# Changing a minibinder for a microsporidian centromere protein J domain

Our target is a centromere protein J C-terminal domain-containing protein from Microsporidia, possibly just one domain of it: MSEDLFLQQVQIQECSKFIEQLLSKIEKNDTNIKEILRDEIERLKILHIEYKQNLESKKVIHEEKQPLKTRYFLKDGSTYVVDSKGNYKYLYDNKNRSITYHFTNGQIEKTFENGIKEIRYPDGSICIKFGDKDYDFYK

Our starting binder has 82 residues: MKKKKKEKIEKMEKFFEYGFKTLDKPEVDIDKIEKIFDELAKIAKDTDDDEMPDDLFDLMKKLIKKALKKQDEIFKKNRKLQ

Predicted complex (target, then binder):
């Protein structure tokens, strides 16, 4: 699941938690809380619509099968590539202009538009690389 | 005019019944939950406080709580499958 879809799920869940808090406090004659509740239900509806639009934008619209790789073109201009031998997969995210590689050993390598690289190792550790010799390591 | 107000109440009653039945179905998905929230938003926008009986308001709160719980269950299930 792409990171922006996951973040949208988090937004929906946070809005849902706030609605539950409002419901626990609300009585029929609480006009102010009822107005806030109406606004939050509308916000939740908008978040769902945006989530579905984002899902639709990531649908495959074209496929190119080649001997060594299969290339998938997504509706949002992103490109997903699967190596035929299974050595790697990558996603070019057109919105963020970033590339994410998934390697067979479980390593995930993301290069951002600015050239910063995030490497997630199979053991769960993370390296943020700002240049060849400039990096931070997180366990 | 009074017929129109009675029809509005009857539509809410039918929708709440539909909503509870839909959320209990094992095949319920995010699309169906979204449609329930869309209708709840319309009811909240179009219904003044004095147009909704106390029992319908209580049912609306229960329906919202149930829809939110189902939404969370579906998101957790989808993460587990990935």
């Amino acid at each position: 699941m792409s990171e922006d879809l996951f973040l949208q799920q988090v937004q929906i869940q946070e809005c849902s938690k706030f609605i539950e808090q409002l419901l626990s406090k609300i009585e029929k004659n609480d006009t102010n809380i009822k107005e806030i509740l109406r606004d939050e239900i509308e916000r939740l509806k908008i978040l769902h619509i945006e989530y579905k639009q984002n899902l639709e934008s990531k649908k495959v619209i074209h496929e190119e099968k080649q001997p060594l790789k299969t290339r998938y073109f997504l509706k949002d201009g992103s490109t997903y590539v699967v190596d035929s031998k299974g050595n790697y997969k990558y996603l070019y995210d057109n919105k963020n202009r970033s590339i994410t590689y998934h390697f067979t050993n479980g390593q995930i390598e993301k290069t951002f538009e600015n050239g910063i690289k995030e490497i997630r190792y199979p053991d769960g550790s993370i390296c943020i690389k700002f240049g060849d010799k400039d990096y931070d390591f997180y366990k | 005019m009074k017929k129109k107000k009675k029809e509005k109440i009857e539509k809410m009653e039918k929708f709440f019944e539909y909503g509870f039945k839909t959320l209990d179905k094992p095949e319920v998905d995010i699309d169906k939950i979204e449609k329930i929230f869309d209708e709840l938003a319309k009811i909240a926008k179009d219904t003044d406080d004095d147009e909704m009986p106390d029992d319908l308001f209580d049912l609306m709160k229960k329906l919202i709580k149930k829809a939110l719980k189902k939404q969370d269950e579906i998101f957790k299930k989808n993460r587990k499958l990935q």

The site is mostly helical. The binder's second helix lies along the target's Arg38 to Lys52 stretch, while its third runs from the target's Lys28 loop past Leu23 to Gln9. All structures and binding outcomes here are predictions from modeled interfaces, not measurements. We compare each candidate with the parent sequence, the best design so far.

## F57L/R79K

The binder's Phe57 rests against target Ile26, Lys28 and Lys34, and its Arg79 hydrogen-bonds to target Gln9. With leucine and lysine substituted, computed binding goes down. Neither keeps a stable contact, so either change could be responsible.

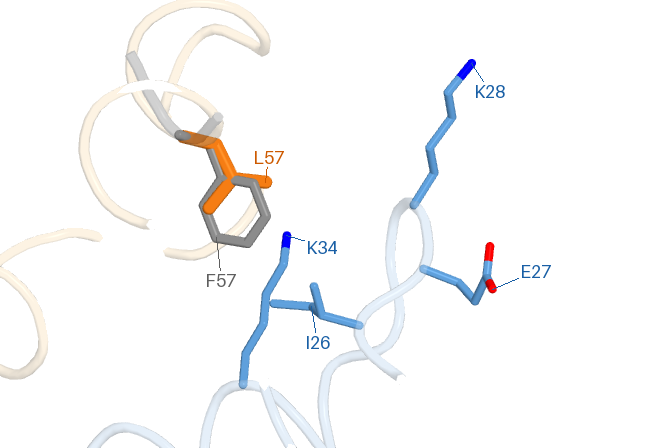
F57L beside target Ile26, Lys28 and Lys34, with the old side chain gray, the new one orange and target residues blue. Each close-up shows one of several predicted models, with close polar atoms joined by dashes; a bond that most other predictions lack is treated as absent in the text.

## F57R

Now the same phenylalanine alone becomes arginine. This is predicted to impair binding. Arginine only grazes target Lys28, and binder Met52 loses its backbone hydrogen bond there. A positive charge probably suits this lysine-flanked patch poorly.

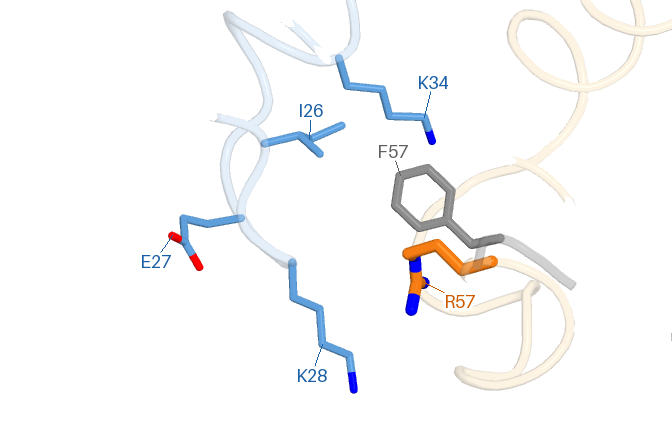
F57R with target Ile26, Glu27, Lys28 and Lys34.

## D54N/F57K/F75P

This candidate replaces Phe57 along with binder Asp54, which salt-bridges target Lys28, and Phe75, which covers target Gln9, Ile12 and Gln13. Predicted binding is sharply reduced. No reliable complex emerges; lost charge pairing, lost aromatic contact and a helix-disrupting proline are all plausible causes.

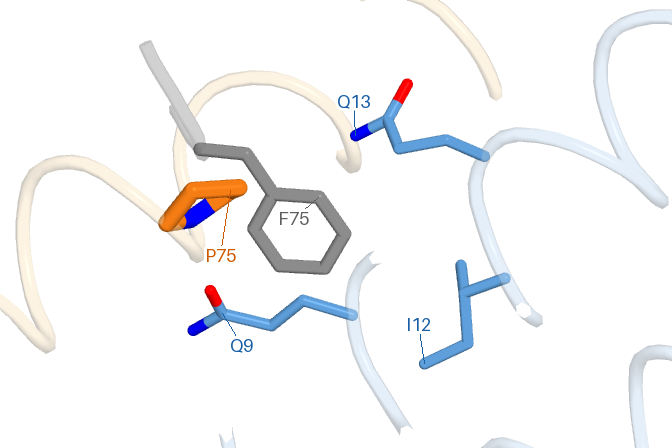
F75P with target Gln9, Ile12 and Gln13.

## R79W/Q82Y

Binder Arg79 bonds to target Gln9, and Gln82 brushes target Met1. When both turn aromatic, the predicted effect is negative. Tryptophan lies against target Phe6 and Gln9, and tyrosine makes a backbone hydrogen bond with target Tyr80. These may not repay losing arginine's bond and binder Gln71's contact with target Ile12.

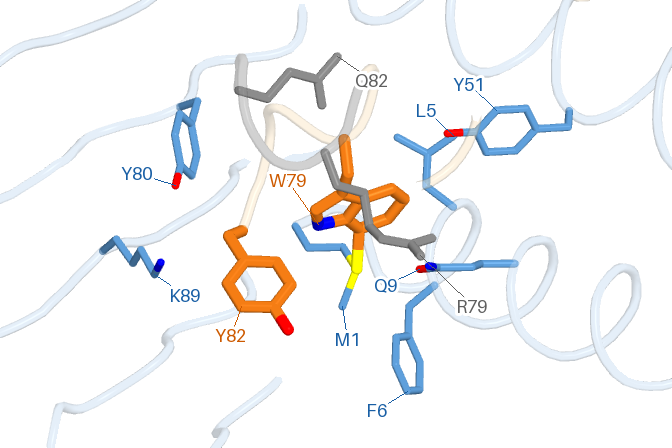
R79W/Q82Y near target Phe6, Gln9 and Tyr80, with the old binder laid onto the new pose.

## A41W

Binder Ala41, lightly touching target Ile41, Glu42 and Lys45, becomes tryptophan. Predicted binding is essentially unchanged. The ring meets target Arg38, Ile41 and Glu42, perhaps offset by binder Gln71 no longer resting against target His48.

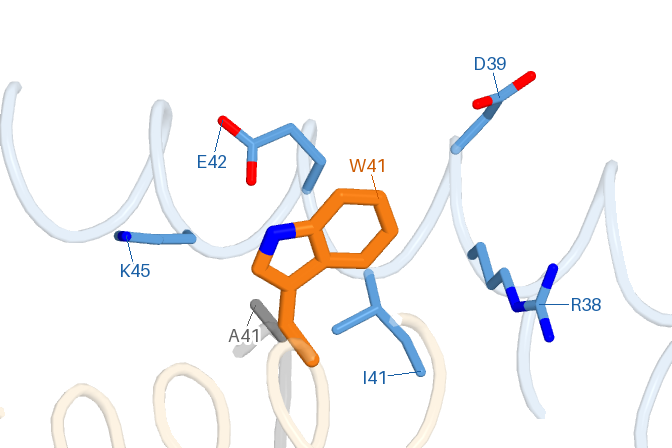
A41W with target Arg38, Ile41 and Glu42.

## F75L

Leucine replaces binder Phe75, the ring over target Gln9, Ile12 and Gln13. Computed binding goes up. Leucine keeps the first two partners and exchanges Gln13 for Tyr51, while binder Arg79 reaches target Met1. A compact hydrophobic side chain seems to fit better here, and this becomes the parent sequence.

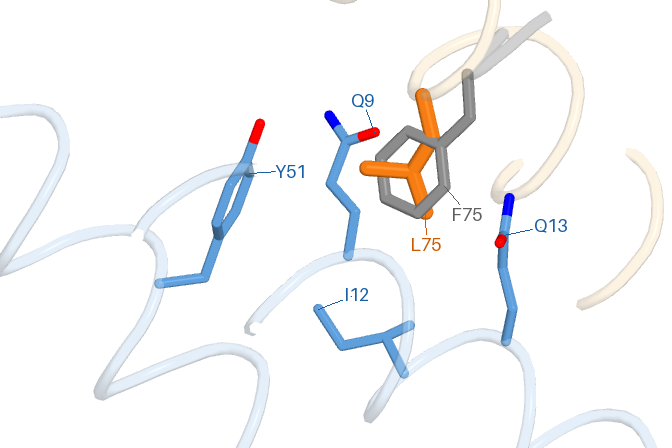
F75L with target Gln9, Ile12, Gln13 and Tyr51.

## L75K/R79Q

We change that leucine together with binder Arg79, which contacts target Met1, Phe6 and Gln9. The pair is predicted to diminish binding greatly. The binder's placement becomes uncertain. Charge beside target Ile12 may be costly, though the shorter glutamine could contribute.

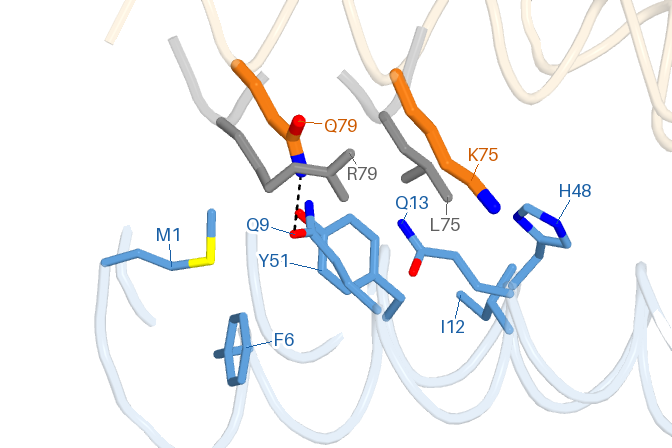
L75K/R79Q with target Met1, Phe6, Gln9, Ile12 and Tyr51.

## L68Y

Binder Leu68 nestles against target Ser16, Ile19 and Glu20. With tyrosine there, computed binding goes down steeply. There is no dependable structure to inspect, but the ring may be too bulky for this spot.

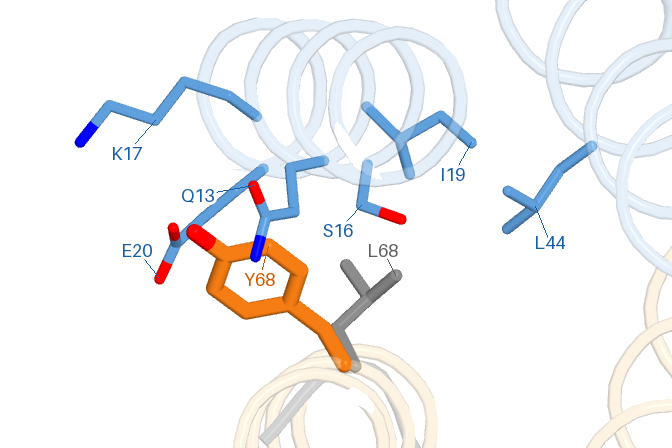
L68Y with target Ser16, Ile19 and Glu20.

## L40I/Q71N

Binder Leu40 skims target Ile41, while Gln71 touches target Ile12 and hydrogen-bonds to Ser16 and His48. Substituting isoleucine and asparagine is predicted to impair binding. Isoleucine makes no lasting contact, and asparagine retains only the His48 bond. It may be too short to bridge the target helices.

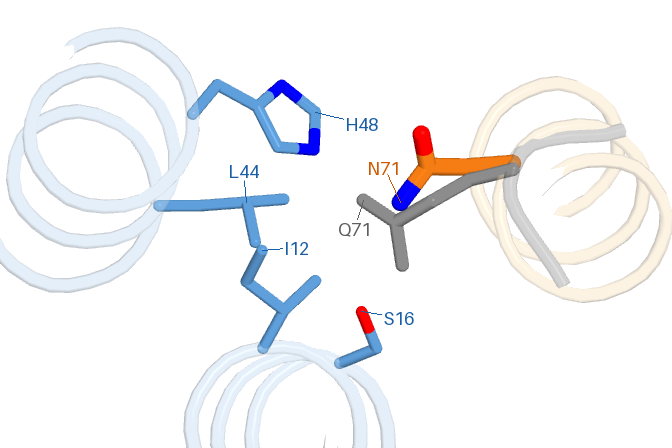
Q71N with target Ile12, Ser16 and His48.

## L40N/K61M/K65M

Binder Leu40 becomes asparagine, and Lys61 and Lys65, both against target Leu23, become methionines. The predicted effect is strongly negative. Both methionines find hydrophobic partners, but the binder shifts and its Asp38 loses a salt bridge to target Lys45. Asparagine might also weaken the binder's own core; we cannot separate these effects.

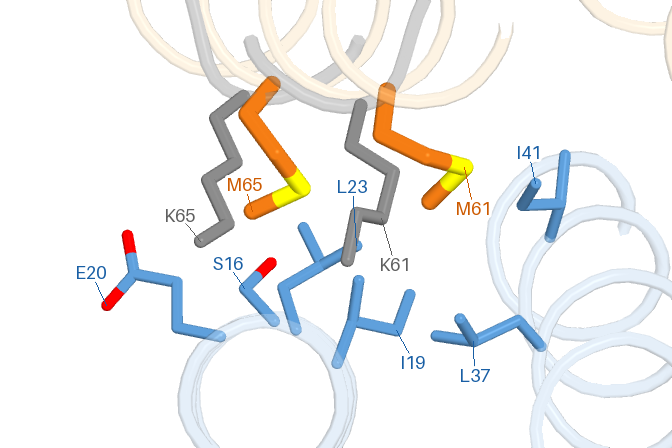
K61M/K65M near target Ile19, Leu23 and Ile41, with the old binder laid onto the new pose.

## K61V

Here only binder Lys61, beside target Leu23, changes. Computed binding holds about level. Valine keeps the contact, suggesting that lysine contributes through its carbon chain rather than its charge.

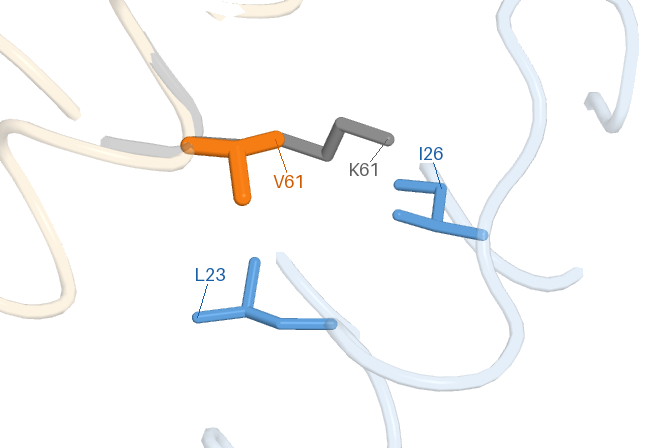
K61V with target Leu23 and Ile26.

## I30Y/E34A

Binder Ile30 grazes target His48, while Glu34 touches His48 and Ile49 and salt-bridges Lys52. With tyrosine and alanine, predicted binding scarcely moves. Tyrosine settles against target His48 and Tyr51, possibly compensating for the contacts alanine gives up.

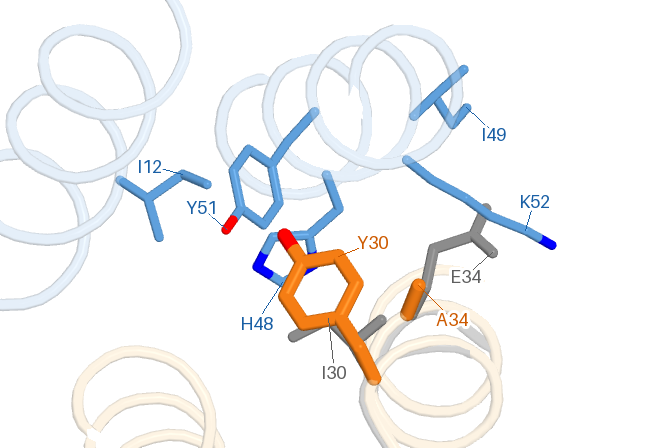
I30Y/E34A with target His48, Ile49, Tyr51 and Lys52.

## L68S/L75T

Small polar residues replace binder Leu68, beside target Ile19, and Leu75, beside target Ile12 and Tyr51. Predicted binding is severely reduced. The model cannot place the binder with confidence, plausibly because hydrophobic anchoring is lost at both positions.

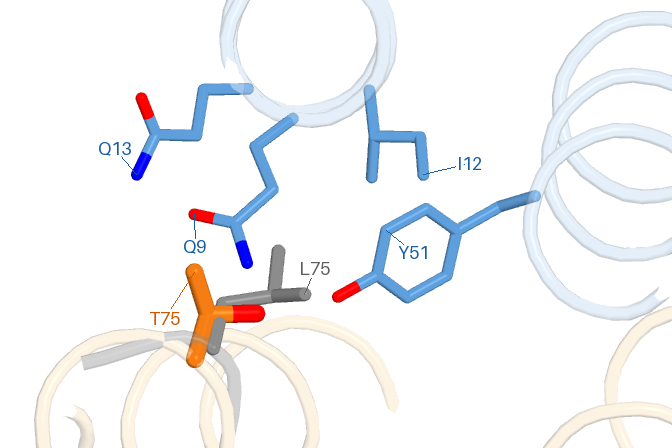
L75T with target Gln9, Ile12 and Tyr51, the variant laid onto the earlier design's pose.

## E34N/L40I

This candidate changes binder Glu34, salt-bridged to target Lys52, and Leu40, at the edge of target Ile41. It is predicted to boost binding. Asparagine lies against target Lys45, isoleucine has no persistent partner, and binder Phe37 moves from target Leu44 and His48 to Ile41. Repacking may help, but these contacts do not clearly explain the gain. Both changes enter the parent sequence.

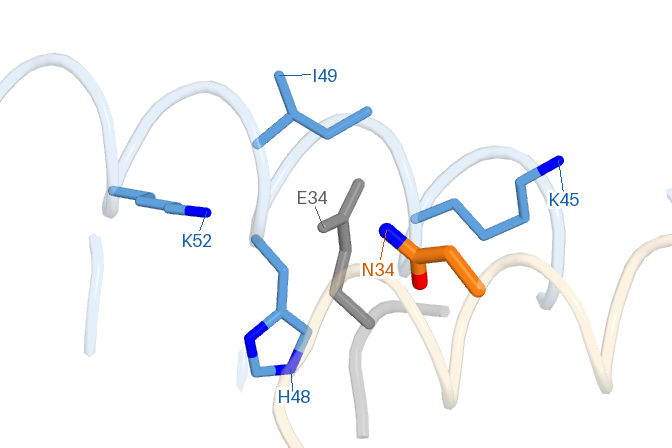
E34N with target Lys45, His48, Ile49 and Lys52.

## D49N/K65G/D72Q

Binder Asp49 salt-bridges target Lys34, Lys65 leans on target Leu23, and Asp72 brushes target Gln13. Changing all three leaves computed binding about the same. Glycine and glutamine make only faint contact. Asparagine hydrogen-bonds to target Asn29, Lys34 and the Lys28 backbone, perhaps making up for the salt bridge.

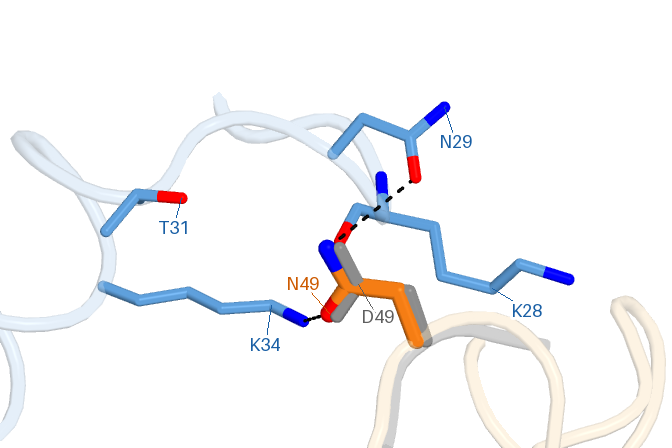
D49N with target Lys28, Asn29 and Lys34.

## F57W/N78L

Binder Phe57 now sits against target Ile26, Glu27 and Lys28, and Asn78 just reaches target Leu55. With tryptophan and leucine, computed binding goes down. Tryptophan adds target Lys34 and leucine only skims Tyr51 and Leu55, while binder Met52 and Lys61 lose contacts with the target loop. The larger ring may crowd its neighbors, although its effect is not isolated.

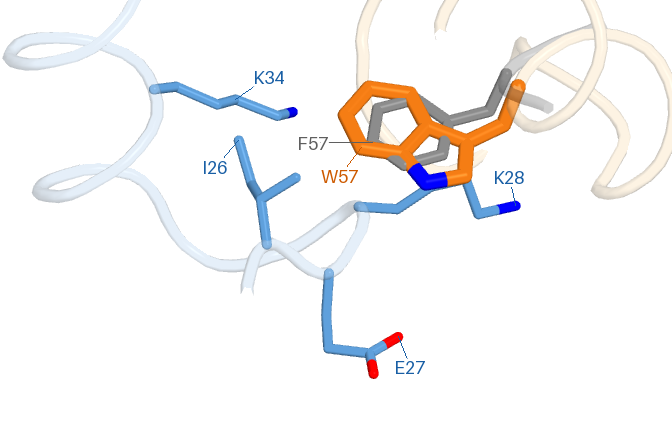
F57W with target Ile26, Glu27, Lys28 and Lys34.

## A41I/K45D/D49P

Binder Ala41 and Lys45 have no regular partners in this parent sequence, while Asp49 pairs with target Lys34. With isoleucine, aspartate and proline, predicted binding is improved. Isoleucine contacts target Arg38, Ile41 and Glu42, aspartate salt-bridges Arg38, and proline rests against Lys28 and Asn29. Reversing a charge beside arginine makes chemical sense, but any of the three could contribute. All are carried forward.

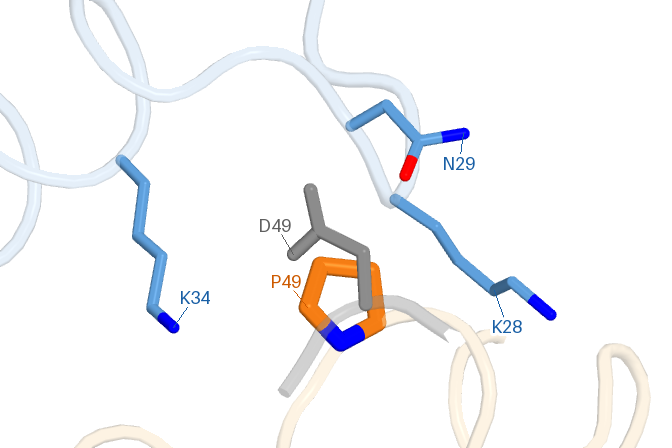
D49P with target Lys28, Asn29 and Lys34.

## I30L/A44M/K65L

Binder Ile30 touches target His48 and Tyr51, Ala44 makes a backbone hydrogen bond with target Lys34, and Lys65 meets target Leu23. With leucine, methionine and leucine respectively, the predicted effect is roughly neutral. Those contacts persist, and methionine adds packing against target Lys34, Leu37 and Arg38. The contacts do not explain why this brings no gain.

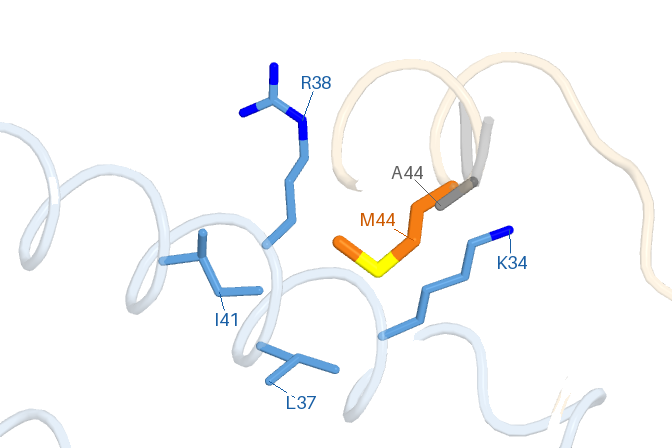
A44M with target Lys34, Leu37 and Arg38.

## What this target wants

The best design carries E34N/L40I/A41I/K45D/D49P/F75L: MKKKKKEKIEKMEKFFEYGFKTLDKPEVDIDKINKIFDEIIKIADDTDPDEMPDDLFDLMKKLIKKALKKQDEILKKNRKLQ

Its predicted binding is far better than the starting binder's, and its interface is modeled with confidence.

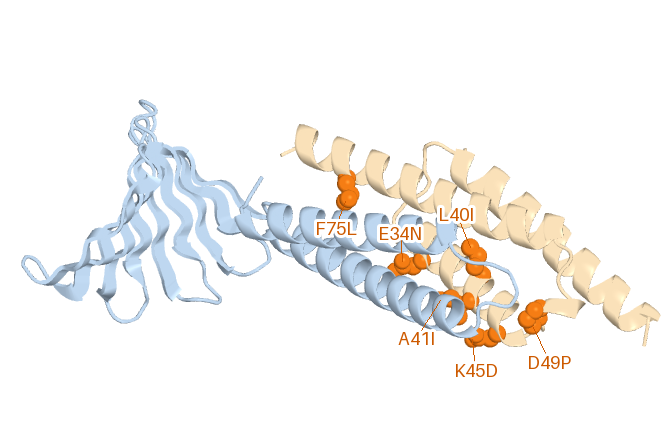
The final complex, target pale blue and binder pale orange, with side chains that differ from the start as orange spheres.

Along the binder's third helix, the predictions favor closely fitted hydrophobic side chains: Phe57 against the target's Ile26 to Lys28 loop, Leu68 against target Ile19, and Leu75 against target Ile12 and Tyr51. They also favor keeping binder Gln71, bonded to target Ser16 and His48, and Arg79, bonded to target Gln9, although neither was changed alone.

Elsewhere, the favored design offers acids to the target's basic residues: binder Asp31 to Lys52, Asp38 to Lys45, Asp45 to Arg38, and Asp54 to Lys28. Binder Phe37 and Ile41 cover target Ile41, Asn34 hydrogen-bonds to target His48 and the Lys45 backbone, and Pro49 meets the target loop. Binder positions 30, 44, 61 and 65 appear more forgiving.

The predictions argue against positive charge at binder position 57, a bulky ring at 68 and, less directly, polar residues at 68 or 75 and proline at 75. Extra bulk and extra contacts do not by themselves ensure better predicted binding.